# Computational variants of a three-helix minibinder against an Hsp90 ATPase activator homologue 1/2-like C-terminal domain

## The covered surface

The binder covered a mixed surface on the target: an exposed proline and phenylalanine in one loop, acidic loops and strands beside them, and a C-terminal helix with small, polar and charged residues. The target was the Activator of Hsp90 ATPase homologue 1/2-like C-terminal domain-containing protein, possibly one domain of it. Structures and binding effects alike were computed by prediction models; nothing here was measured.

Target sequence: MSTTNTVTVDGRPALRFERALTHSREKVWRAVTEPVHLSQWYPFRVTELEPRVGGRIALDDGEGTALSATVTHFDPPRLFAFDEHDPEDREREFDDHVRIELRGEGAGCLLVFTHVMADPSIADSAFEGWRRCLDQLVALLDTGV

Starting binder sequence: MSIALRTLLRQLKMLFESDKTPEMLRFIIKAAQDMLDDKGDQLNEAEREEIEDLIAEVEEALS

The binder was a 63-residue minibinder of three helices. Helix 1 supplied most of the contacts, crossing from the target's acidic strands and Pro43–Phe44 loop to its C-terminal helix. Helix 2 added Phe27 and Lys39, while helix 3 stayed at the rim. Each variant was compared with the baseline, meaning the best design so far, and a mutation was kept only if the variant was predicted to improve on it.

## Helices 1 and 2 beside the target's 119–128 segment

The first variant carried tryptophan in place of Leu8. In helix 1, Leu8 had rested against the target's Ile122 and Ser125. With tryptophan in place, the binder was predicted to underperform the baseline by a wide margin, and leucine stayed. Trp8 reached Ser125, Glu128 and Gly129, with a hydrogen bond to Ser125, but lost Ile122. The likely reason is size: the large ring system probably did not fit where leucine had.

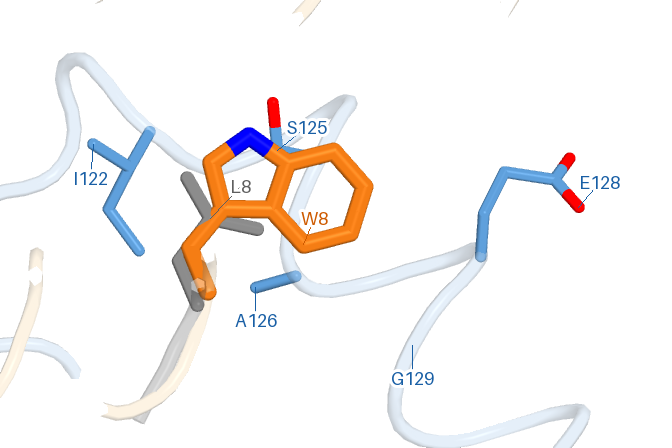
Tryptophan in place of the binder's Leu8 near the target's Ile122, Ser125 and Glu128, with the old side chain gray, the new one orange and the target's residues blue. Dashes in these pictures mark polar contacts in a single prediction; the text goes by what most predictions agree on, which may be fewer bonds.

The next variant had leucine in place of Lys39. This helix 2 lysine had formed a salt bridge with the target's Asp119 and a hydrogen bond to Ser121. Relative to the baseline, the mutation made the design a far poorer predicted binder of the target, so Lys39 was retained. Leu39 made only slight contact with Ser121 and Ile122. Leucine has no charge to offer an aspartate, which probably accounts for much of the loss.

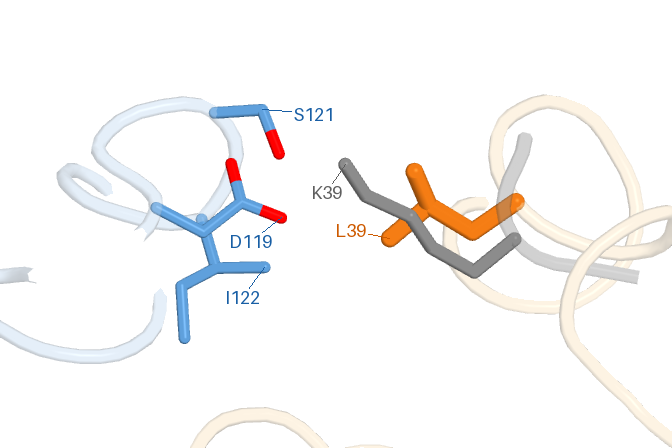
Leucine in place of the binder's Lys39 near the target's Asp119, Ser121 and Ile122.

Another helix 2 variant placed methionine in place of Ala31, a small residue that had only grazed the target's Ser125. The model expected this variant to bind the target worse, and alanine was kept. Met31 sat more fully against Ser125, yet contacts elsewhere disappeared: Ile3 with Leu67, Leu8 with Ile122, and Ser18's hydrogen bond to Arg132. The longer side chain may have crowded a spot suited to a small one.

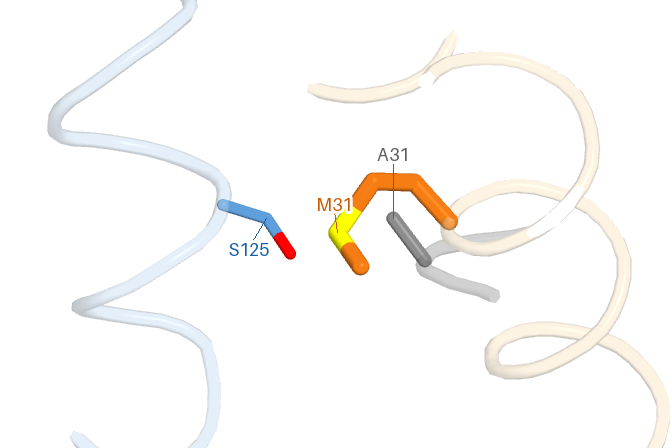
Methionine in place of the binder's Ala31 near the target's Ser125.

## The far end of helix 1

Arginine in place of Met14 was tested next. Met14 had lain against Cys133 in the target's C-terminal helix. Predicted affinity for the variant went down, and methionine remained. Arg14 gained hydrogen bonds to the backbone of Gln40 and to Gln136, and it touched Pro43, but contact with Cys133 was gone. One inference is that these polar contacts did not repay the cost of putting a charge where a nonpolar side chain had been.

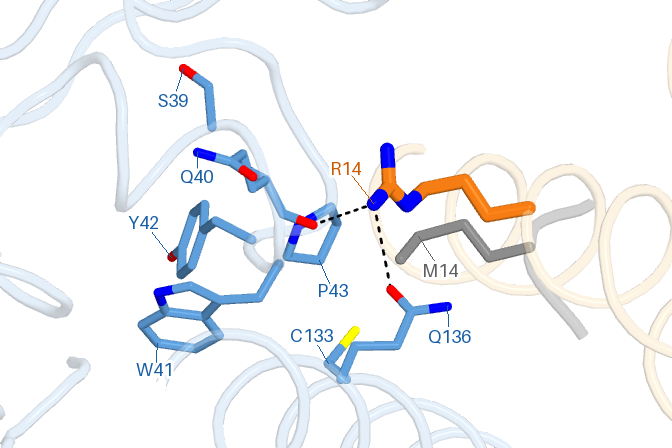
Arginine in place of the binder's Met14 near the target's Gln40, Pro43, Cys133 and Gln136.

Asp19, in the loop after helix 1, had no lasting contact with the target. The variant here had tryptophan in place of Asp19. Should it be adopted, the target was expected to be held more weakly, so the aspartate stayed. Trp19 made no lasting contact either. The only recorded change was the loss of Ile3's contact with Leu67, far along the helix, and the contacts do not explain the result.

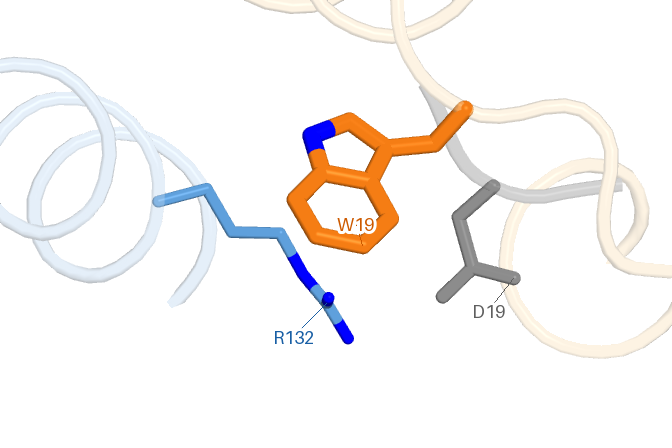
Tryptophan in place of the binder's Asp19 near the target's Arg132.

## The first turns of helix 1

The following variant had lysine in place of Arg10. In helix 1, Arg10 had lain against the target's Pro43, Phe44 and Asp61, with a hydrogen bond to the backbone of Pro43. Versus the baseline, the variant was predicted to bind better, and Lys10 entered the new baseline. Lysine kept contact with Phe44 and Asp61, and its hydrogen bond moved to the backbone of Asp61. Both residues are positively charged, so lysine's less bulky end is the likelier source of the gain.

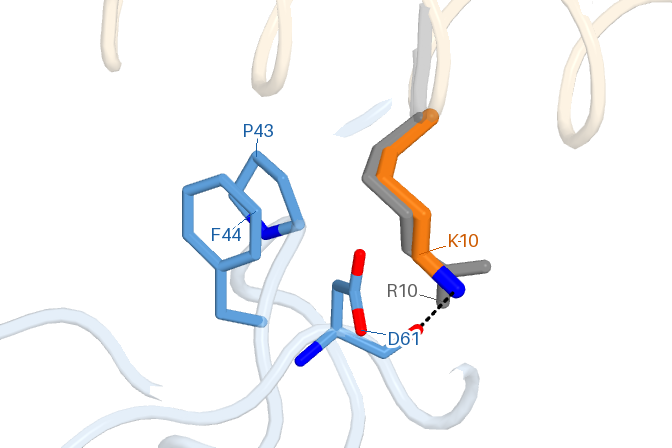
Lysine in place of the binder's Arg10 near the target's Pro43, Phe44 and Asp61.

Proline in place of Leu5 came next. Leu5, near the start of helix 1, had made only marginal contact with the target's Ile122. With proline in place, the binder was predicted to fall far short of the baseline, and leucine was retained. Pro5 made no lasting contact. Nearby, Ile3 and Arg6 gained some contacts, while Ile3 lost Glu84 and Lys10 lost its contact with Asp61. Proline commonly disrupts helices, so the damage probably came through the binder's own fold.

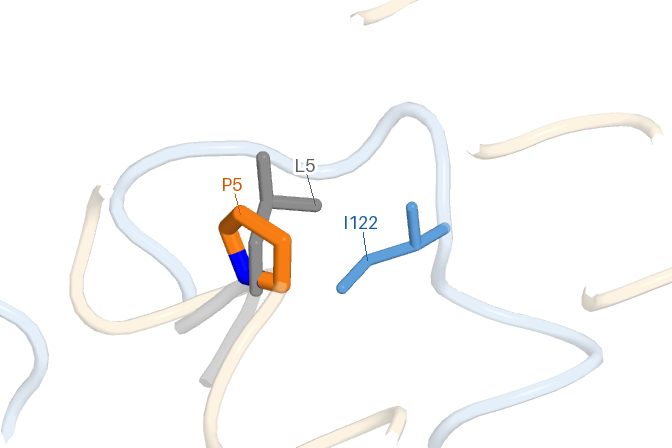
Proline in place of the binder's Leu5 near the target's Ile122.

At the chain's start, a variant had phenylalanine in place of Met1, which in this baseline had just brushed the target's Pro87. Relative to the baseline, it was a much poorer predicted binder of the target, and Met1 was kept. The backbone of Phe1 formed a hydrogen bond to Glu88, and Arg6 gained contacts with Thr65. Against that, Ile3 lost Leu67, Lys10 lost Asp61 and Met14 lost Cys133. These shifts do not clearly account for so large a drop.

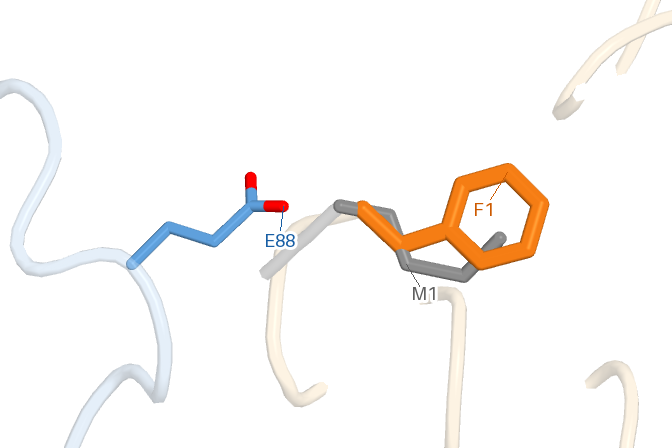
Phenylalanine in place of the binder's Met1 near the target's Glu88.

## Both helices against the target's C-terminal segment

Position 8 was revisited with lysine in place of Leu8, the residue set against Ile122 and Ser125. The prediction was that this variant would bind the target far worse, and leucine remained. Lys8 still touched the same two residues, so the contact list alone does not show the problem. A plausible cause is polarity, since lysine brings a charge next to the nonpolar Ile122.

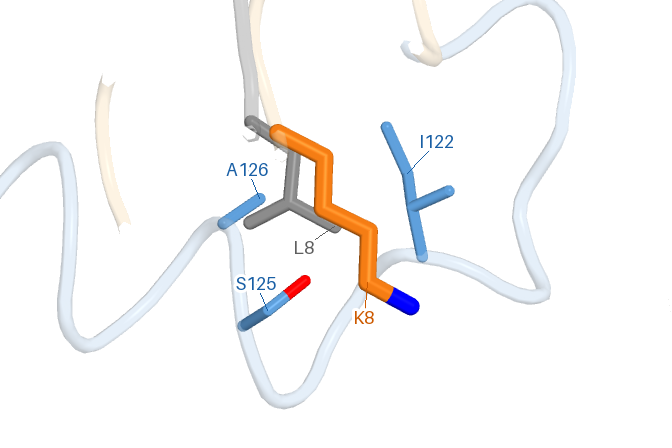
Lysine in place of the binder's Leu8 near the target's Ile122, Ser125 and Ala126.

Position 14 was also revisited, now with phenylalanine in place of Met14 and its contact with Cys133. Predicted affinity for this variant went down sharply, and methionine stayed. Phe14 lay against Arg132 and Gln136 instead of Cys133. Phenylalanine is nonpolar like methionine, so its rigid, bulky ring may have been the difficulty.

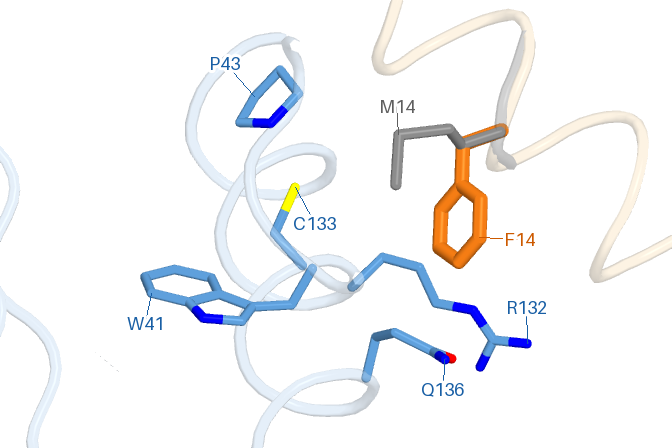
Phenylalanine in place of the binder's Met14 near the target's Arg132, Cys133 and Gln136.

A further helix 2 variant had phenylalanine in place of Lys39, the partner of Asp119 and Ser121. Should it be adopted, the target was expected to be held less tightly, so lysine was kept. Phe39 made real contact with Asp119 and Ile122, but the salt bridge and the hydrogen bond were both lost. An aromatic ring probably could not make up for the missing positive charge.

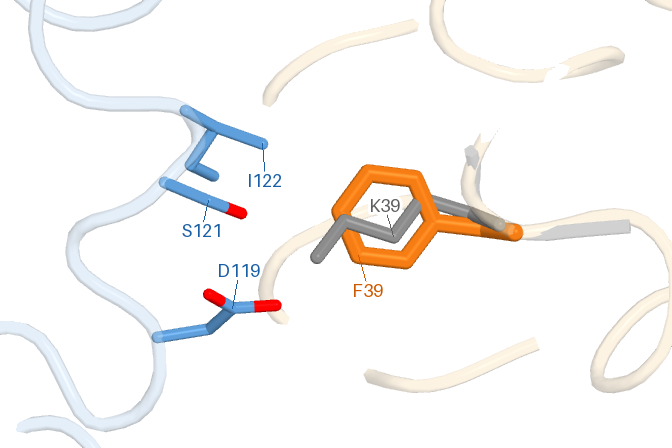
Phenylalanine in place of the binder's Lys39 near the target's Asp119, Ser121 and Ile122.

Tyrosine in place of Phe27 differed by a single hydroxyl group. In helix 2, Phe27 had lain against the target's Ser125 and Glu128. Versus the baseline, the variant was predicted to bind about equally well, and phenylalanine was retained. Tyr27 kept both contacts and added hydrogen bonds to the backbone of Asp124, Ser125 and Glu128. Elsewhere, some contacts appeared while Lys10 lost Asp61 and Met14 lost Cys133. The new polar contacts may have been offset by those losses.

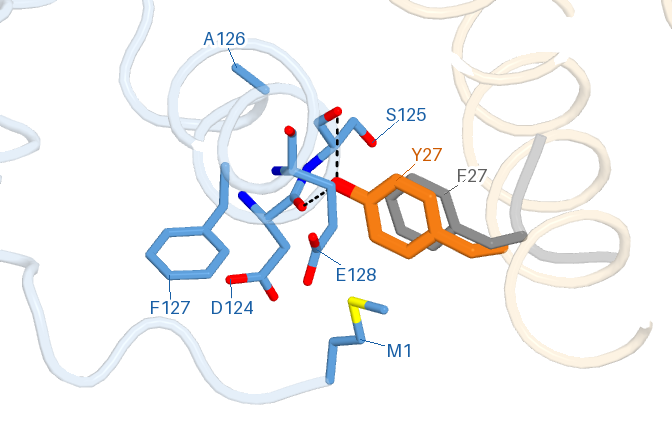
Tyrosine in place of the binder's Phe27 near the target's Asp124, Ser125 and Glu128.

## Positions 7 and 10 over the Pro43–Phe44 loop

Next came arginine in place of Thr7, a short helix 1 residue that had touched the target's Pro43 and Phe44. With arginine in place, the binder was predicted to outperform the baseline, and Arg7 joined Lys10 in the new baseline. Arg7 kept both loop contacts and added Trp130, salt bridges with Glu84 and Asp96, and a hydrogen bond to His115. A long, positively charged side chain plausibly suited this acidic neighborhood. Lys13 also gained a salt bridge with Glu63.

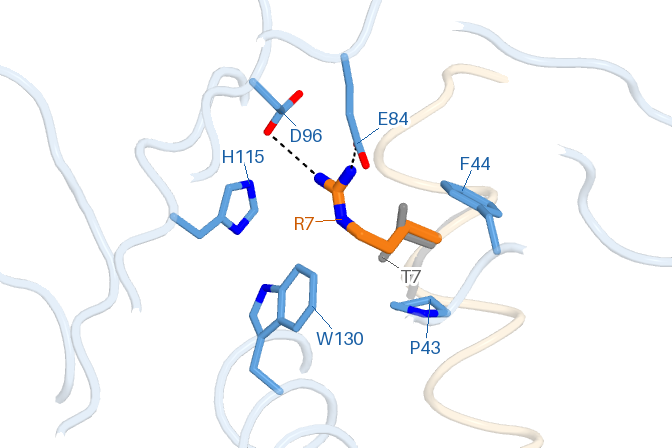
Arginine in place of the binder's Thr7 near the target's Phe44, Glu84, Asp96, His115 and Trp130.

Glutamate in place of Lys10 reversed the charge at a residue that had touched Pro43, Phe44 and Asp61 and formed a hydrogen bond to the backbone of Asp61. Relative to the baseline, the variant was a roughly equivalent predicted binder of the target, and lysine stayed. Glu10 kept Pro43 and Phe44 but brought a like charge close to Asp61. That should be unfavorable, so the contacts do not explain the near tie.

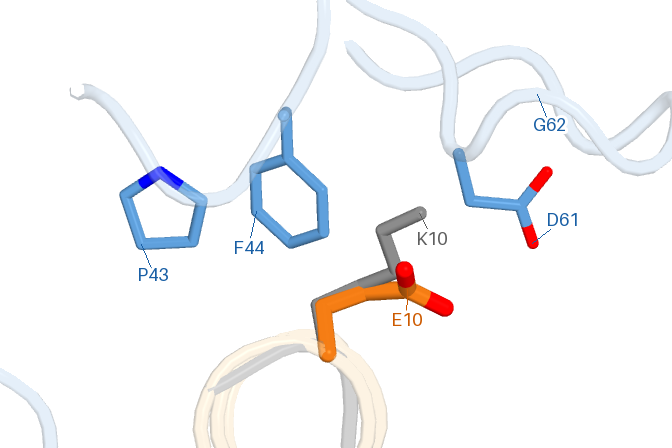
Glutamate in place of the binder's Lys10 near the target's Pro43, Phe44 and Asp61.

Tyrosine in place of Lys10 followed. The model expected this variant to bind the target far worse, and Lys10 was kept again. Tyr10 still touched Pro43, Phe44 and Asp61, and Met14 gained contact with Pro43, but the hydrogen bond to the backbone of Asp61 was lost. The bulk of the aromatic ring is a possible cause.

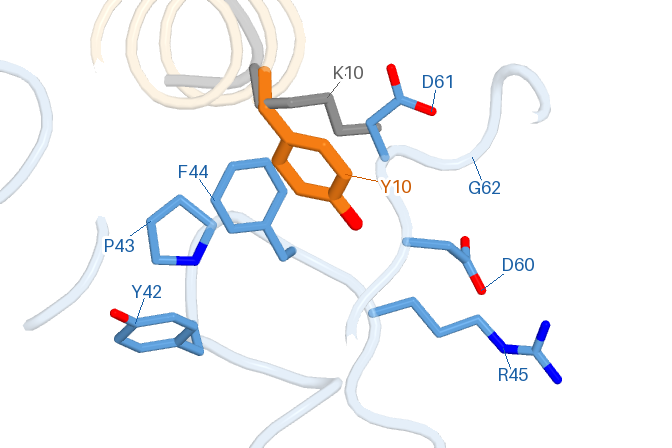
Tyrosine in place of the binder's Lys10 near the target's Pro43, Phe44 and Asp61.

## Helix 2, helix 1 and the rim

Methionine in place of Lys39 offered a long side chain without the charge that had paired with Asp119 or the hydrogen bond to Ser121. Predicted affinity for the variant went down, and lysine remained. Met39 only skimmed Asp119, Ser121 and Ile122. Length alone was apparently not enough; the missing charge is again the likely reason.

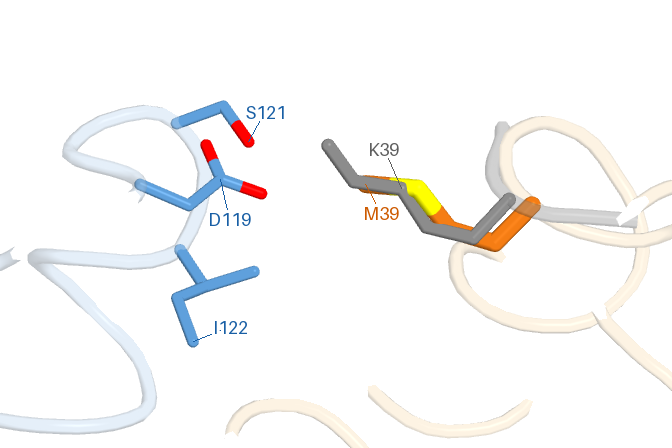
Methionine in place of the binder's Lys39 near the target's Asp119, Ser121 and Ile122.

Methionine in place of Leu8 was a milder substitution, nonpolar for nonpolar, beside Ile122 and Ser125. Should it be adopted, the target was expected to be held more weakly, and leucine was kept. Met8 touched the same two residues, so the contacts do not explain the loss.

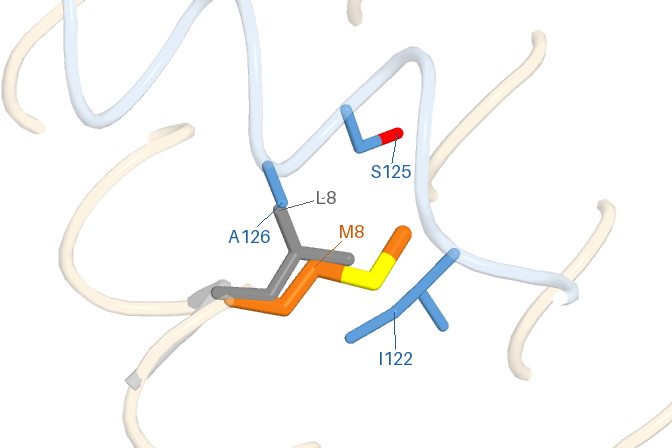
Methionine in place of the binder's Leu8 near the target's Ile122, Ser125 and Ala126.

The last variant had serine in place of Glu50. At the rim in helix 3, Glu50 had sat near the target's Glu63, two like charges together. Versus the baseline, the variant was predicted to bind about equally well, and glutamate stayed. Ser50 made no lasting contact. Relieving the repulsion apparently mattered little at this edge.

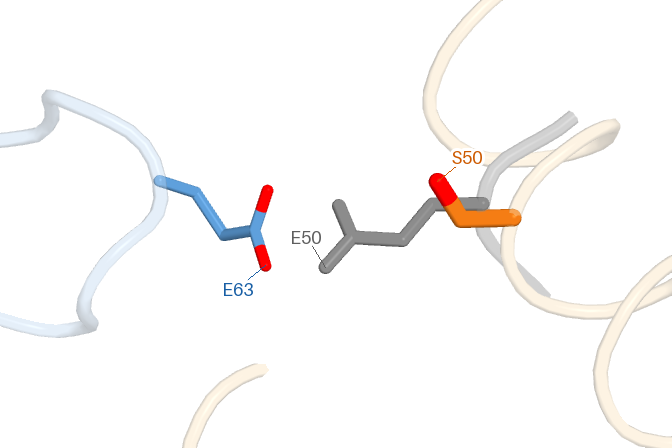
Serine in place of the binder's Glu50 near the target's Glu63.

## The final design

The overall best design was the baseline carrying both Lys10 and Arg7, predicted to bind far better than the starting design.

Final binder sequence: MSIALRRLLKQLKMLFESDKTPEMLRFIIKAAQDMLDDKGDQLNEAEREEIEDLIAEVEEALS

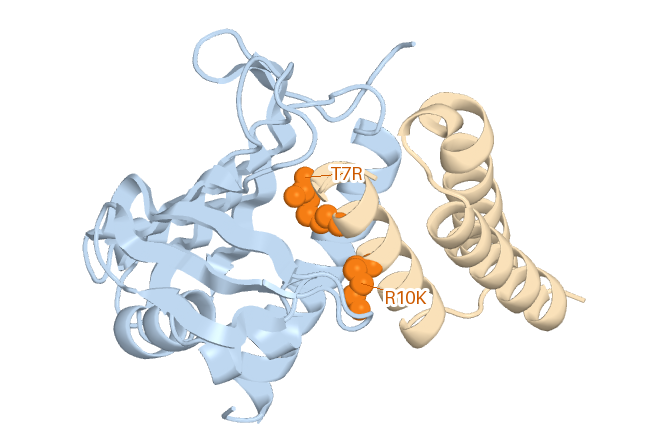
The whole final complex, with the target pale blue, the binder pale orange and the side chains that differ from the start, Arg7 and Lys10, as orange spheres.

## What this target wants from a binder

The predictions favor a helix laid between the target's acidic loops and strands and its C-terminal helix. At position 7, they favor a long, positively charged side chain that can reach Glu84 and Asp96 while still covering Pro43 and Phe44. At position 10, lysine was favored over arginine and tyrosine, but glutamate came out about level with lysine. Avoiding bulk there is thus a safer lesson than requiring a positive charge.

Position 8 favors leucine: tryptophan, lysine and methionine were all predicted to be worse, even where contacts were unchanged. Position 14 favors methionine over arginine or phenylalanine. Position 39 calls for lysine facing Asp119 and Ser121, since three uncharged replacements all fell short. Position 27 accepts either phenylalanine or tyrosine, and position 31 favors a small residue over methionine.

Proline near the start of helix 1 is best avoided, as are tryptophan at position 19 and phenylalanine at position 1, though the reasons for the last two remain unclear. Position 50 appears tolerant. Ile3, Arg6, Gln11, Lys13, Leu15 and Ser18 also contact the target in the final model, but none was mutated, so their importance is inferred from contacts alone.